# Mutating a nanobody against the KH-like domain of Der

The site on the KH-like domain of the GTPase Der from Citrifermentans bemidjiense poses a mixed chemical problem. Its strands expose aromatic and aliphatic side chains, with threonine hydroxyls nearby and a charged tail at the end of the chain. A binder has to cover the nonpolar surface while compensating any polar groups it takes away from water.

Target sequence: KRVTTGELNRVFTQAVDENHAPLSAGRRVKFYFATQVAVKPPSFVVFTNCPEGIHFSYERYIMNRFREAFGFNGTPLKLIFRGRD

Starting nanobody: QVQLVESGGGLVQAGGSLRLSCAASGFTSRPLEDRWYRQAPGKEREWVAAIFVEAGITYYADSVKGRFTISRDNAKNTVYLQMNSLKPEDTAVYYCNVLAVSPSVTLRDYWGQGTQVTVSA

In silico complex, binder last:
């Protein structure tokens, strides 16, 4: 299943707004854009200023929000955070 | 074989303009984000601008906001950096960088050779 980039970013933005990412080394984590890059399994890249500062529990929170919103029940998902540095 | 070829660099007086181009070819991976970086002598490479291929959304380093514009011609697979109101501190080698994803969801960065931009006082 492939979701539209518009729907993906709306769901992602709402998830972040409802539960902000923890600070990483005292800095606010900023997210720029999300896109789906594969369907088997559904795989997503999220661009951020601090890819190494995303806690495992926060990654799981986002994955669960995607499962709920897009109907990926029982589906393994892949979520990749990338920065510019 | 992936090739990124920068062009458009040169010597220009302060206050002038240059347009850099980066022509991309040979990708078997899907480009996600095109970027420009620069490196002045003795300094670390720094990010300058980015554009997301799919959405066309752009971001800029604070030092270049309002002066530089990144854009992309999808038909030519070419990214541009329009640099206006150039200052001597913009002097650097400018590098094109493409982040792409393979069908196996492997992310890779590709880099051009760089093009020199020199801004005289």
């Amino acid at each position: 299943k492939r979701v539209t980039t518009g729907e993906l970013n709306r769901v992602f933005t709402q998830a972040v707004d409802e539960n902000h990412a923890p600070l990483s080394a005292g800095r606010r984590v900023k997210f720029y854009f999300a896109t789906q890059v594969a369907v088997k399994p559904p795989s997503f890249v999220v661009f951020t200023n601090c890819p190494e500062g995303i806690h495992f529990s926060y990654e799981r929170y986002i994955m669960n929000r995607f499962r709920e919103a897009f109907g990926f029940n029982g589906t393994p998902l892949k979520l990749i955070f990338r920065g510019r540095d | 074989q992936v090739q990124l070829v920068e062009s458009g660099g040169g010597l220009v007086q302060a206050g002038g303009s240059l347009r850099l181009s980066c022509a991309a070819s040979g990708f078997t991976s899907r480009p996600l984000e095109d970027r420009w970086y620069r490196q002045a002598p003795g300094k670390e490479r720094e990010w300058v601008a980015a554009i997301f291929v799919e959405a066309g959304i752009t971001y800029y380093a604070d030092s270049v906001k309002g002066r530089f514009t990144i854009s992309r011609d999808n038909a030519k697979n070419t990214v541009y950096l329009q640099m206006n109101s150039l200052k001597p501190e913009d002097t650097a080698v400018y590098y094109c960088n493409v982040l792409a994803v393979s069908p196996s969801v492997t992310l890779r960065d590709y880099w051009g050779q760089g093009t020199q931009v020199t801004v005289s006082a």

All structures and binding effects described here are computed, and none has been measured. Residues are numbered sequentially along each chain, without an antibody numbering scheme. A script chooses the mutations and applies them to the working design, the best sequence so far, which is initially the starting nanobody.

## Variant 1: R30N, R35E, A50W

Together, R30N and R35E in CDR1 and A50W in CDR2 are predicted to destabilize the complex severely. In the working design, Arg30 and Arg35 hydrogen-bond to the backbone of target Gln36 and Gly83, respectively, and Arg35 and Ala50 lie against target Arg84. The variant cannot be placed reliably, so its contacts are unknown. Lost hydrogen bonds and crowding by tryptophan are both plausible causes. None of the mutations is kept.

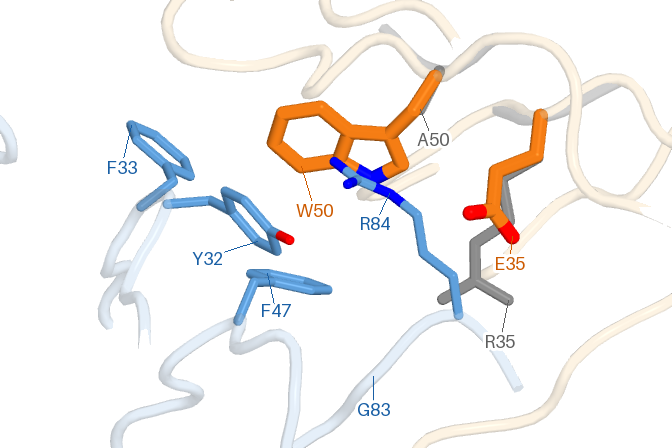
R35E and A50W laid onto the earlier pose near target Phe47, Gly83 and Arg84, with old side chains gray, new ones orange and target residues blue. Each close-up shows one of several predicted models, with close polar atoms joined by dashes; the discussion ignores those that don't recur across predictions.

## Variant 2: R35W, E54H

With R35W in CDR1 and E54H in CDR2, computed binding goes down sharply, and the pair is dropped. No dependable binding mode emerges. The binder gives up the arginine that reaches the target's tail and the glutamate that hydrogen-bonds to target Thr5 and Thr35. Either loss could be responsible.

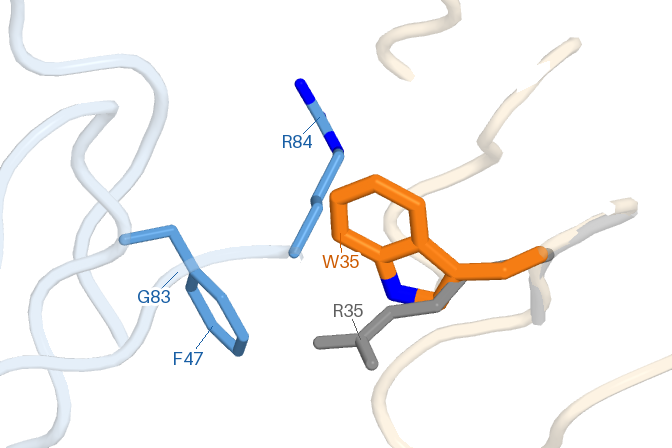
R35W overlaid on the earlier pose, beside target Phe47, Gly83 and Arg84.

## Variant 3: A55G, S104D

A55G in CDR2 and S104D in CDR3 leave computed binding about the same. Removing the methyl group of binder Ala55 ends its contact with target Phe33, while position 104 has no lasting contact as either serine or aspartate. The methyl looks dispensable, although the two mutations could be offsetting each other. The working design is unchanged.

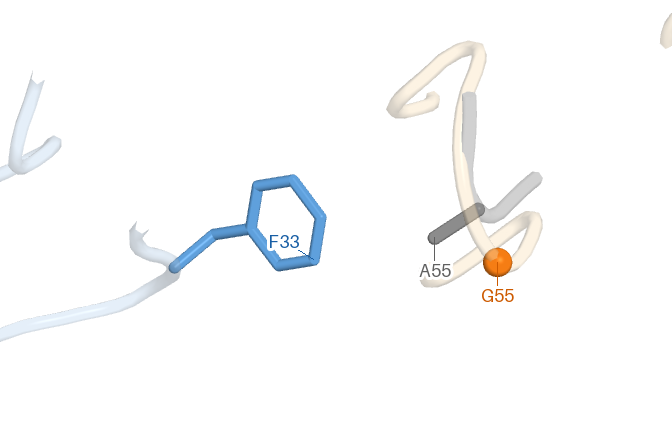
A55G next to target Phe33.

## Variant 4: R35L, L99W

Combining R35L in CDR1 with L99W in CDR3 is predicted to destabilize the complex greatly. Leucine cannot reproduce the side-chain hydrogen bond from binder Arg35 to target Gly83, and tryptophan may be too large for the spot where binder Leu99 meets target Phe47. Without a trustworthy structure for the variant, both explanations stay tentative. Neither mutation is retained.

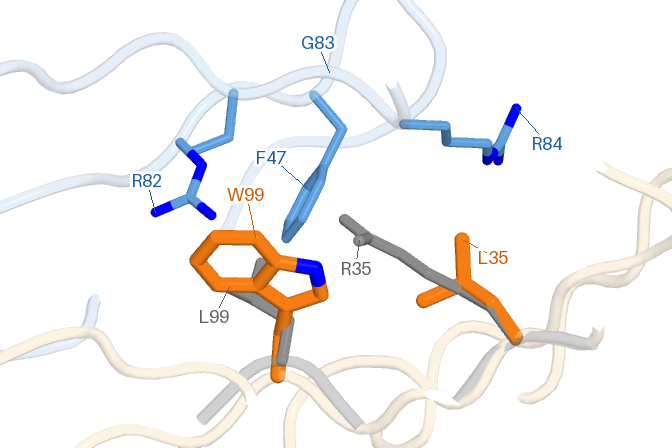
L99W and R35L superimposed on the earlier pose, with target Phe47, Arg82, Gly83 and Arg84.

## Variant 5: R35E, Y59M, V101L

R35E, Y59M and V101L, one in each CDR, send computed binding far down and are discarded. Besides replacing Arg35, they alter binder Tyr59, which contacts target Tyr32 and Arg84, and binder Val101, which rests on target Val37. The new arrangement is uncertain. A glutamate might seem suited to the target's arginine-rich tail, but any attraction it offers does not rescue this combination.

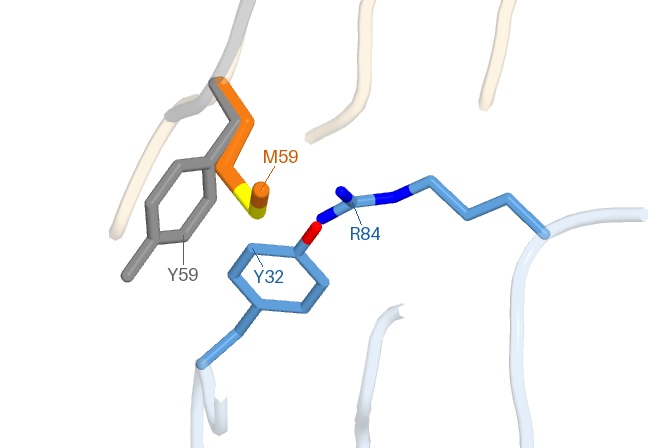
Y59M laid onto the earlier pose near target Tyr32 and Arg84.

## Variant 6: A50D, E54Y, Y59W

The CDR2 mutations A50D, E54Y and Y59W are predicted to destabilize the complex strongly. They put a charge where binder Ala50 touches target Arg84, and bulkier rings where Glu54 and Tyr59 hydrogen-bond to the target. The model settles on no convincing orientation, and the individual effects cannot be separated. The working design stands.

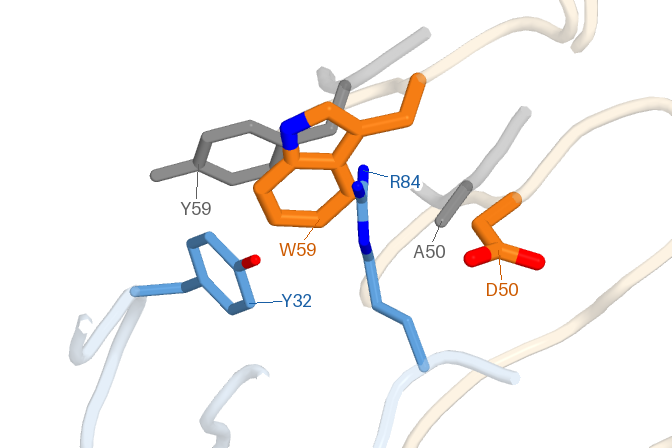
Y59W and A50D with target Tyr32 and Arg84.

## Variant 7: R30Q

With R30Q alone in CDR1, computed binding goes down. Glutamine removes a positive charge close to target Arg2, which ought to help, but it also loses the hydrogen bond to the backbone of target Gln36 and finds no steady partner. Elsewhere, binder Leu32 leaves target Phe47, and binder Phe52 leaves target Tyr32. These losses seem to outweigh the relief from repulsion in this background, and the variant is set aside.

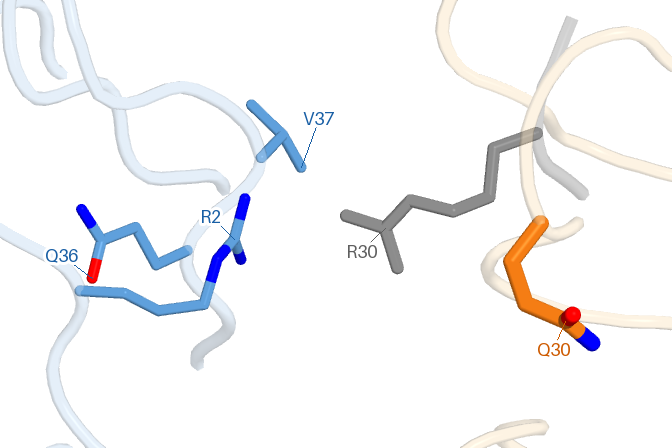
R30Q near target Arg2, Gln36 and Val37.

## Variant 8: L32E, E54K

L32E in CDR1 and E54K in CDR2 bring a steep fall in computed binding and are not kept. Binder Leu32 normally lies against target Val37 and Phe47, a nonpolar setting where a carboxylate would probably be costly to bury. Lysine, meanwhile, cannot accept hydrogen bonds from the target's threonines as Glu54 can. The variant's own geometry is too uncertain to tell which matters more.

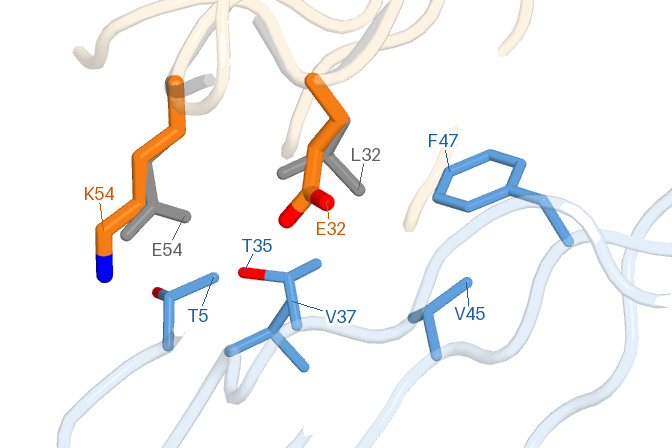
L32E and E54K overlaid on the earlier pose, with target Thr5, Thr35, Val37 and Phe47.

## Variant 9: Y59W

On its own, Y59W in CDR2 is predicted to destabilize the complex. Tryptophan keeps contact with target Arg84 and reaches Phe33, but loses the packing and backbone hydrogen bond with Tyr32. Binder Phe52 trades target Tyr32 and Phe47 for Thr35, and binder Arg30 moves its hydrogen bond from target Gln36 to Val37. The larger ring appears to disturb the surrounding fit, so tyrosine stays.

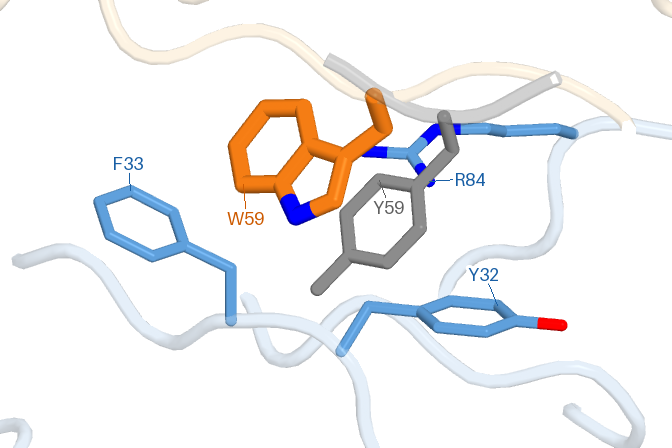
Y59W beside target Tyr32, Phe33 and Arg84.

## Variant 10: E54I

After the single CDR2 mutation E54I, computed binding goes down steeply. Isoleucine has no side-chain oxygen to engage target Thr5 and Thr35, and the nanobody no longer has a well-defined placement. Because nothing else changes, this is direct evidence that binder Glu54 matters, most likely through those hydrogen bonds. Glutamate is retained.

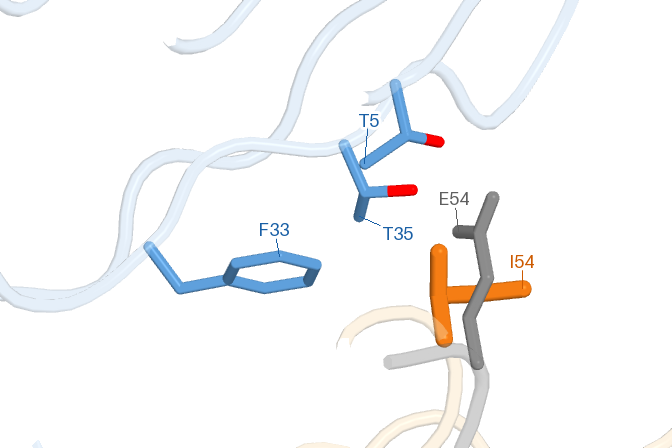
E54I laid onto the earlier pose near target Thr5, Phe33 and Thr35.

## Variant 11: Y59L

Y59L in CDR2 makes essentially no difference to computed binding. Leucine still touches target Tyr32, though it loses the hydrogen bond to that backbone and the contact with target Arg84. The salt bridge from binder Glu33 to Arg84 also disappears, as does the contact from binder Ala50. These interactions may therefore contribute little on balance. The working design keeps tyrosine.

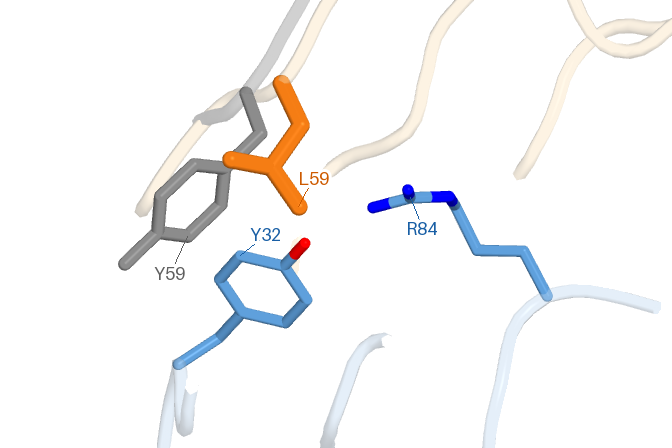
Y59L with target Tyr32 and Arg84.

## Variant 12: F52Y

F52Y adds just a hydroxyl to CDR2 and is predicted to destabilize the complex severely. Binder Phe52 sits among target Tyr32, Phe33 and Phe47. The variant yields no reliable structure, but a reasonable inference is that this aromatic cluster has little room for an extra atom, especially a polar one that must shed water. Phenylalanine stays.

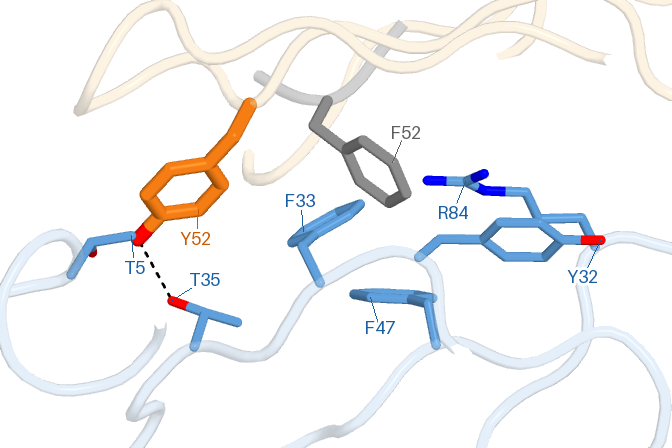
F52Y among target residues including Tyr32, Phe33, Thr35 and Phe47.

## Variant 13: E33Q, F52W, V101R

When E33Q, F52W and V101R are made across the three CDRs, computed binding goes far down. The binder loses the charge that pairs with target Arg84, enlarges the ring in the aromatic cluster, and puts arginine where valine meets target Val37. The resulting contacts cannot be established. Crowding at position 52 would agree with F52Y, but no mutation is isolated here, and all are dropped.

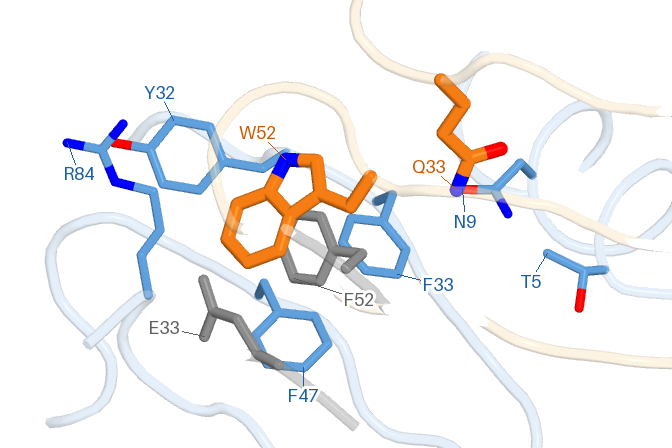
F52W and E33Q near target Tyr32, Phe33, Phe47 and Arg84.

## Variant 14: S29E, S104G

With S29E in CDR1 and S104G in CDR3, computed binding holds roughly level. Neither serine engages the target consistently. Binder Glu29 does not either, and Gly104 only grazes target Lys78. Both positions seem peripheral to the interface, and the working design stays as it is.

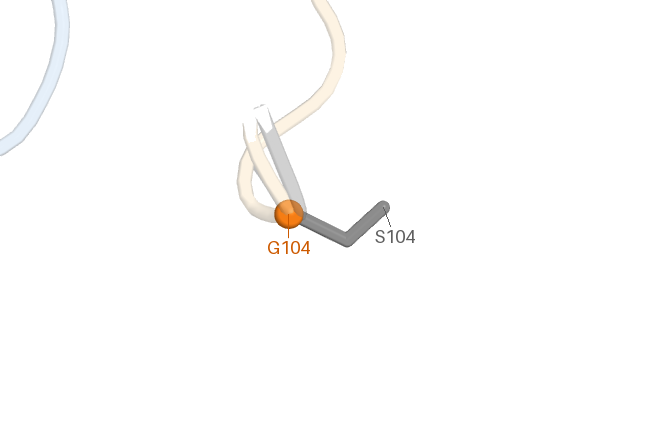
S104G, with no target residue near enough to be drawn.

## Variant 15: R30Q, E33M

The CDR1 pair R30Q and E33M is predicted to stabilize the complex, and this variant becomes the working design. Binder Gln30 again has no steady partner. Met33 keeps the contact with target Phe47 and replaces the salt bridge to target Arg84 with packing against that residue.

The hydrogen bonds to the target's tail backbone also shift: binder Arg35 moves from Gly83 to Arg84, which it no longer lies against, and framework Tyr37 moves from Arg84 to Asp85. Framework Trp47 gains contact with target Asp85. Since R30Q alone is unfavorable, E33M is the likely source of the gain, though it is not tested separately. A flexible nonpolar chain may suit the phenyl ring and the arginine's methylene groups better than a carboxylate does.

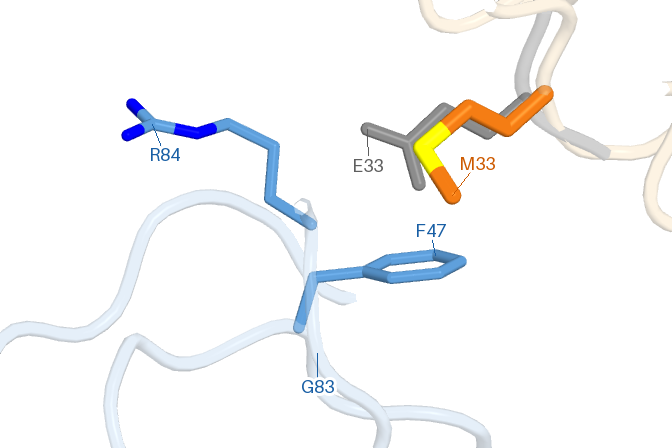
E33M beside target Phe47, Gly83 and Arg84.

## Variant 16: A55G

Adding A55G to CDR2 of the new working design makes computed binding go up, and the mutation is carried forward. The contacts do not explain why: glycine loses touch with target Phe33, and binder Val105 loses its contact with target Ala38 and its backbone hydrogen bond to target Lys78. Glycine may let the loop relax. The neutral result in variant 3 comes from a different background and includes S104D, so the effect may depend on context.

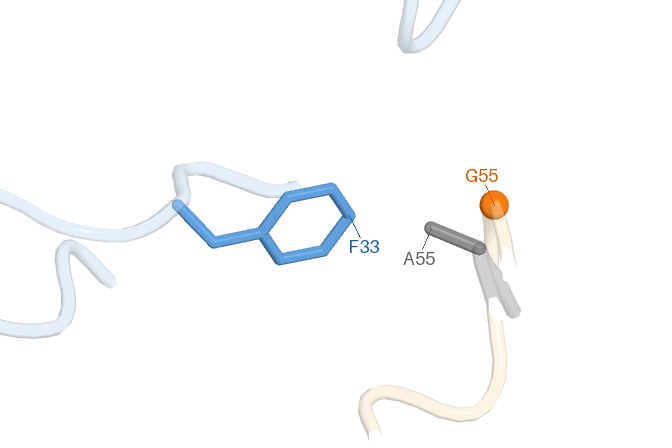
A55G and the neighboring target Phe33.

## Variant 17: I57P, Y59L, R108Y

I57P and Y59L in CDR2, with R108Y in CDR3, are predicted to stabilize the complex, and all three enter the working design. Binder position 57 switches from target Phe33 to Tyr32. Leu59 lies against target Tyr32 and Arg84 without tyrosine's hydrogen bond, while position 108 has no persistent contact before or after. Binder Leu32 now also reaches target Val45, and binder Trp47 hydrogen-bonds to the backbone of target Arg84. Proline may stiffen the loop in a useful shape, but the gain can be assigned only to the set.

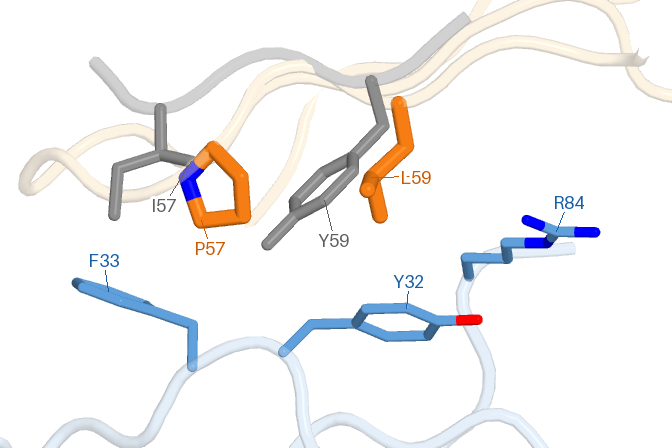
Y59L and I57P with target Tyr32, Phe33 and Arg84.

## Variant 18: M33Q

M33Q in CDR1 drives computed binding sharply down, so methionine stays. Glutamine still touches target Phe47, but exchanges packing against target Arg84 for a hydrogen bond to its backbone. Binder Arg35 loses its own bond to that backbone, and binder Leu32 parts from target Val45 and Phe47. New contacts from binder Arg35 to target Asp85 and from binder Pro57 to target Phe33 do not compensate. The two side chains are similar in size, which points to polarity as the problem.

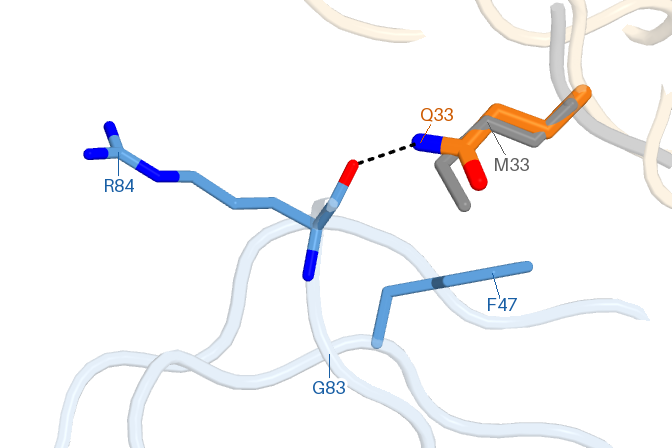
M33Q near target Phe47, Gly83 and Arg84.

## The final design

The best design is variant 17, which carries R30Q, E33M, A55G, I57P, Y59L and R108Y. Its computed binding is far above that of the starting nanobody, and its interface is predicted with confidence.

Final sequence: QVQLVESGGGLVQAGGSLRLSCAASGFTSQPLMDRWYRQAPGKEREWVAAIFVEGGPTLYADSVKGRFTISRDNAKNTVYLQMNSLKPEDTAVYYCNVLAVSPSVTLYDYWGQGTQVTVSA

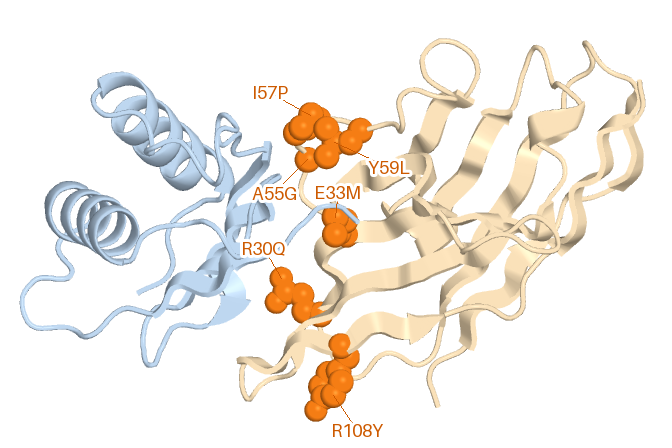
The whole final complex, with the target pale blue, the binder pale orange and the side chains that differ from the start as orange spheres.

## What this target wants from a binder

The predictions favor closely fitted nonpolar side chains over the target's strands. The clearest cases are methionine at binder position 33, against target Phe47 and Arg84, and phenylalanine at 52, among target Tyr32, Phe33 and Phe47. Binder Leu32, Leu99, Val101 and Leu107 extend this cover across target Val37, Val45, Phe47 and Ile80, though none is tested alone. In CDR2, the favored combination also has glycine at 55, proline at 57 and leucine at 59.

Among polar residues, the predictions most clearly favor binder Glu54 as a partner for target Thr5 and Thr35. Binder Arg35, which holds the tail backbone, also looks worth keeping despite its closeness to target Arg82: every variant replacing it has much lower computed binding, although each carries other mutations. Binder Trp47 on the tail and the salt bridge from binder Asp109 to target Arg82 complete the modelled interface, but are never varied.

The changes to avoid, according to the predictions, are a polar amide in place of Met33, a hydroxyl or probably any added bulk at 52, loss of the carboxylate at 54, and tryptophan at 59. A salt bridge or hydrogen bond is not automatically an asset here: beside target Phe47, the modelled complex does better with nonpolar packing.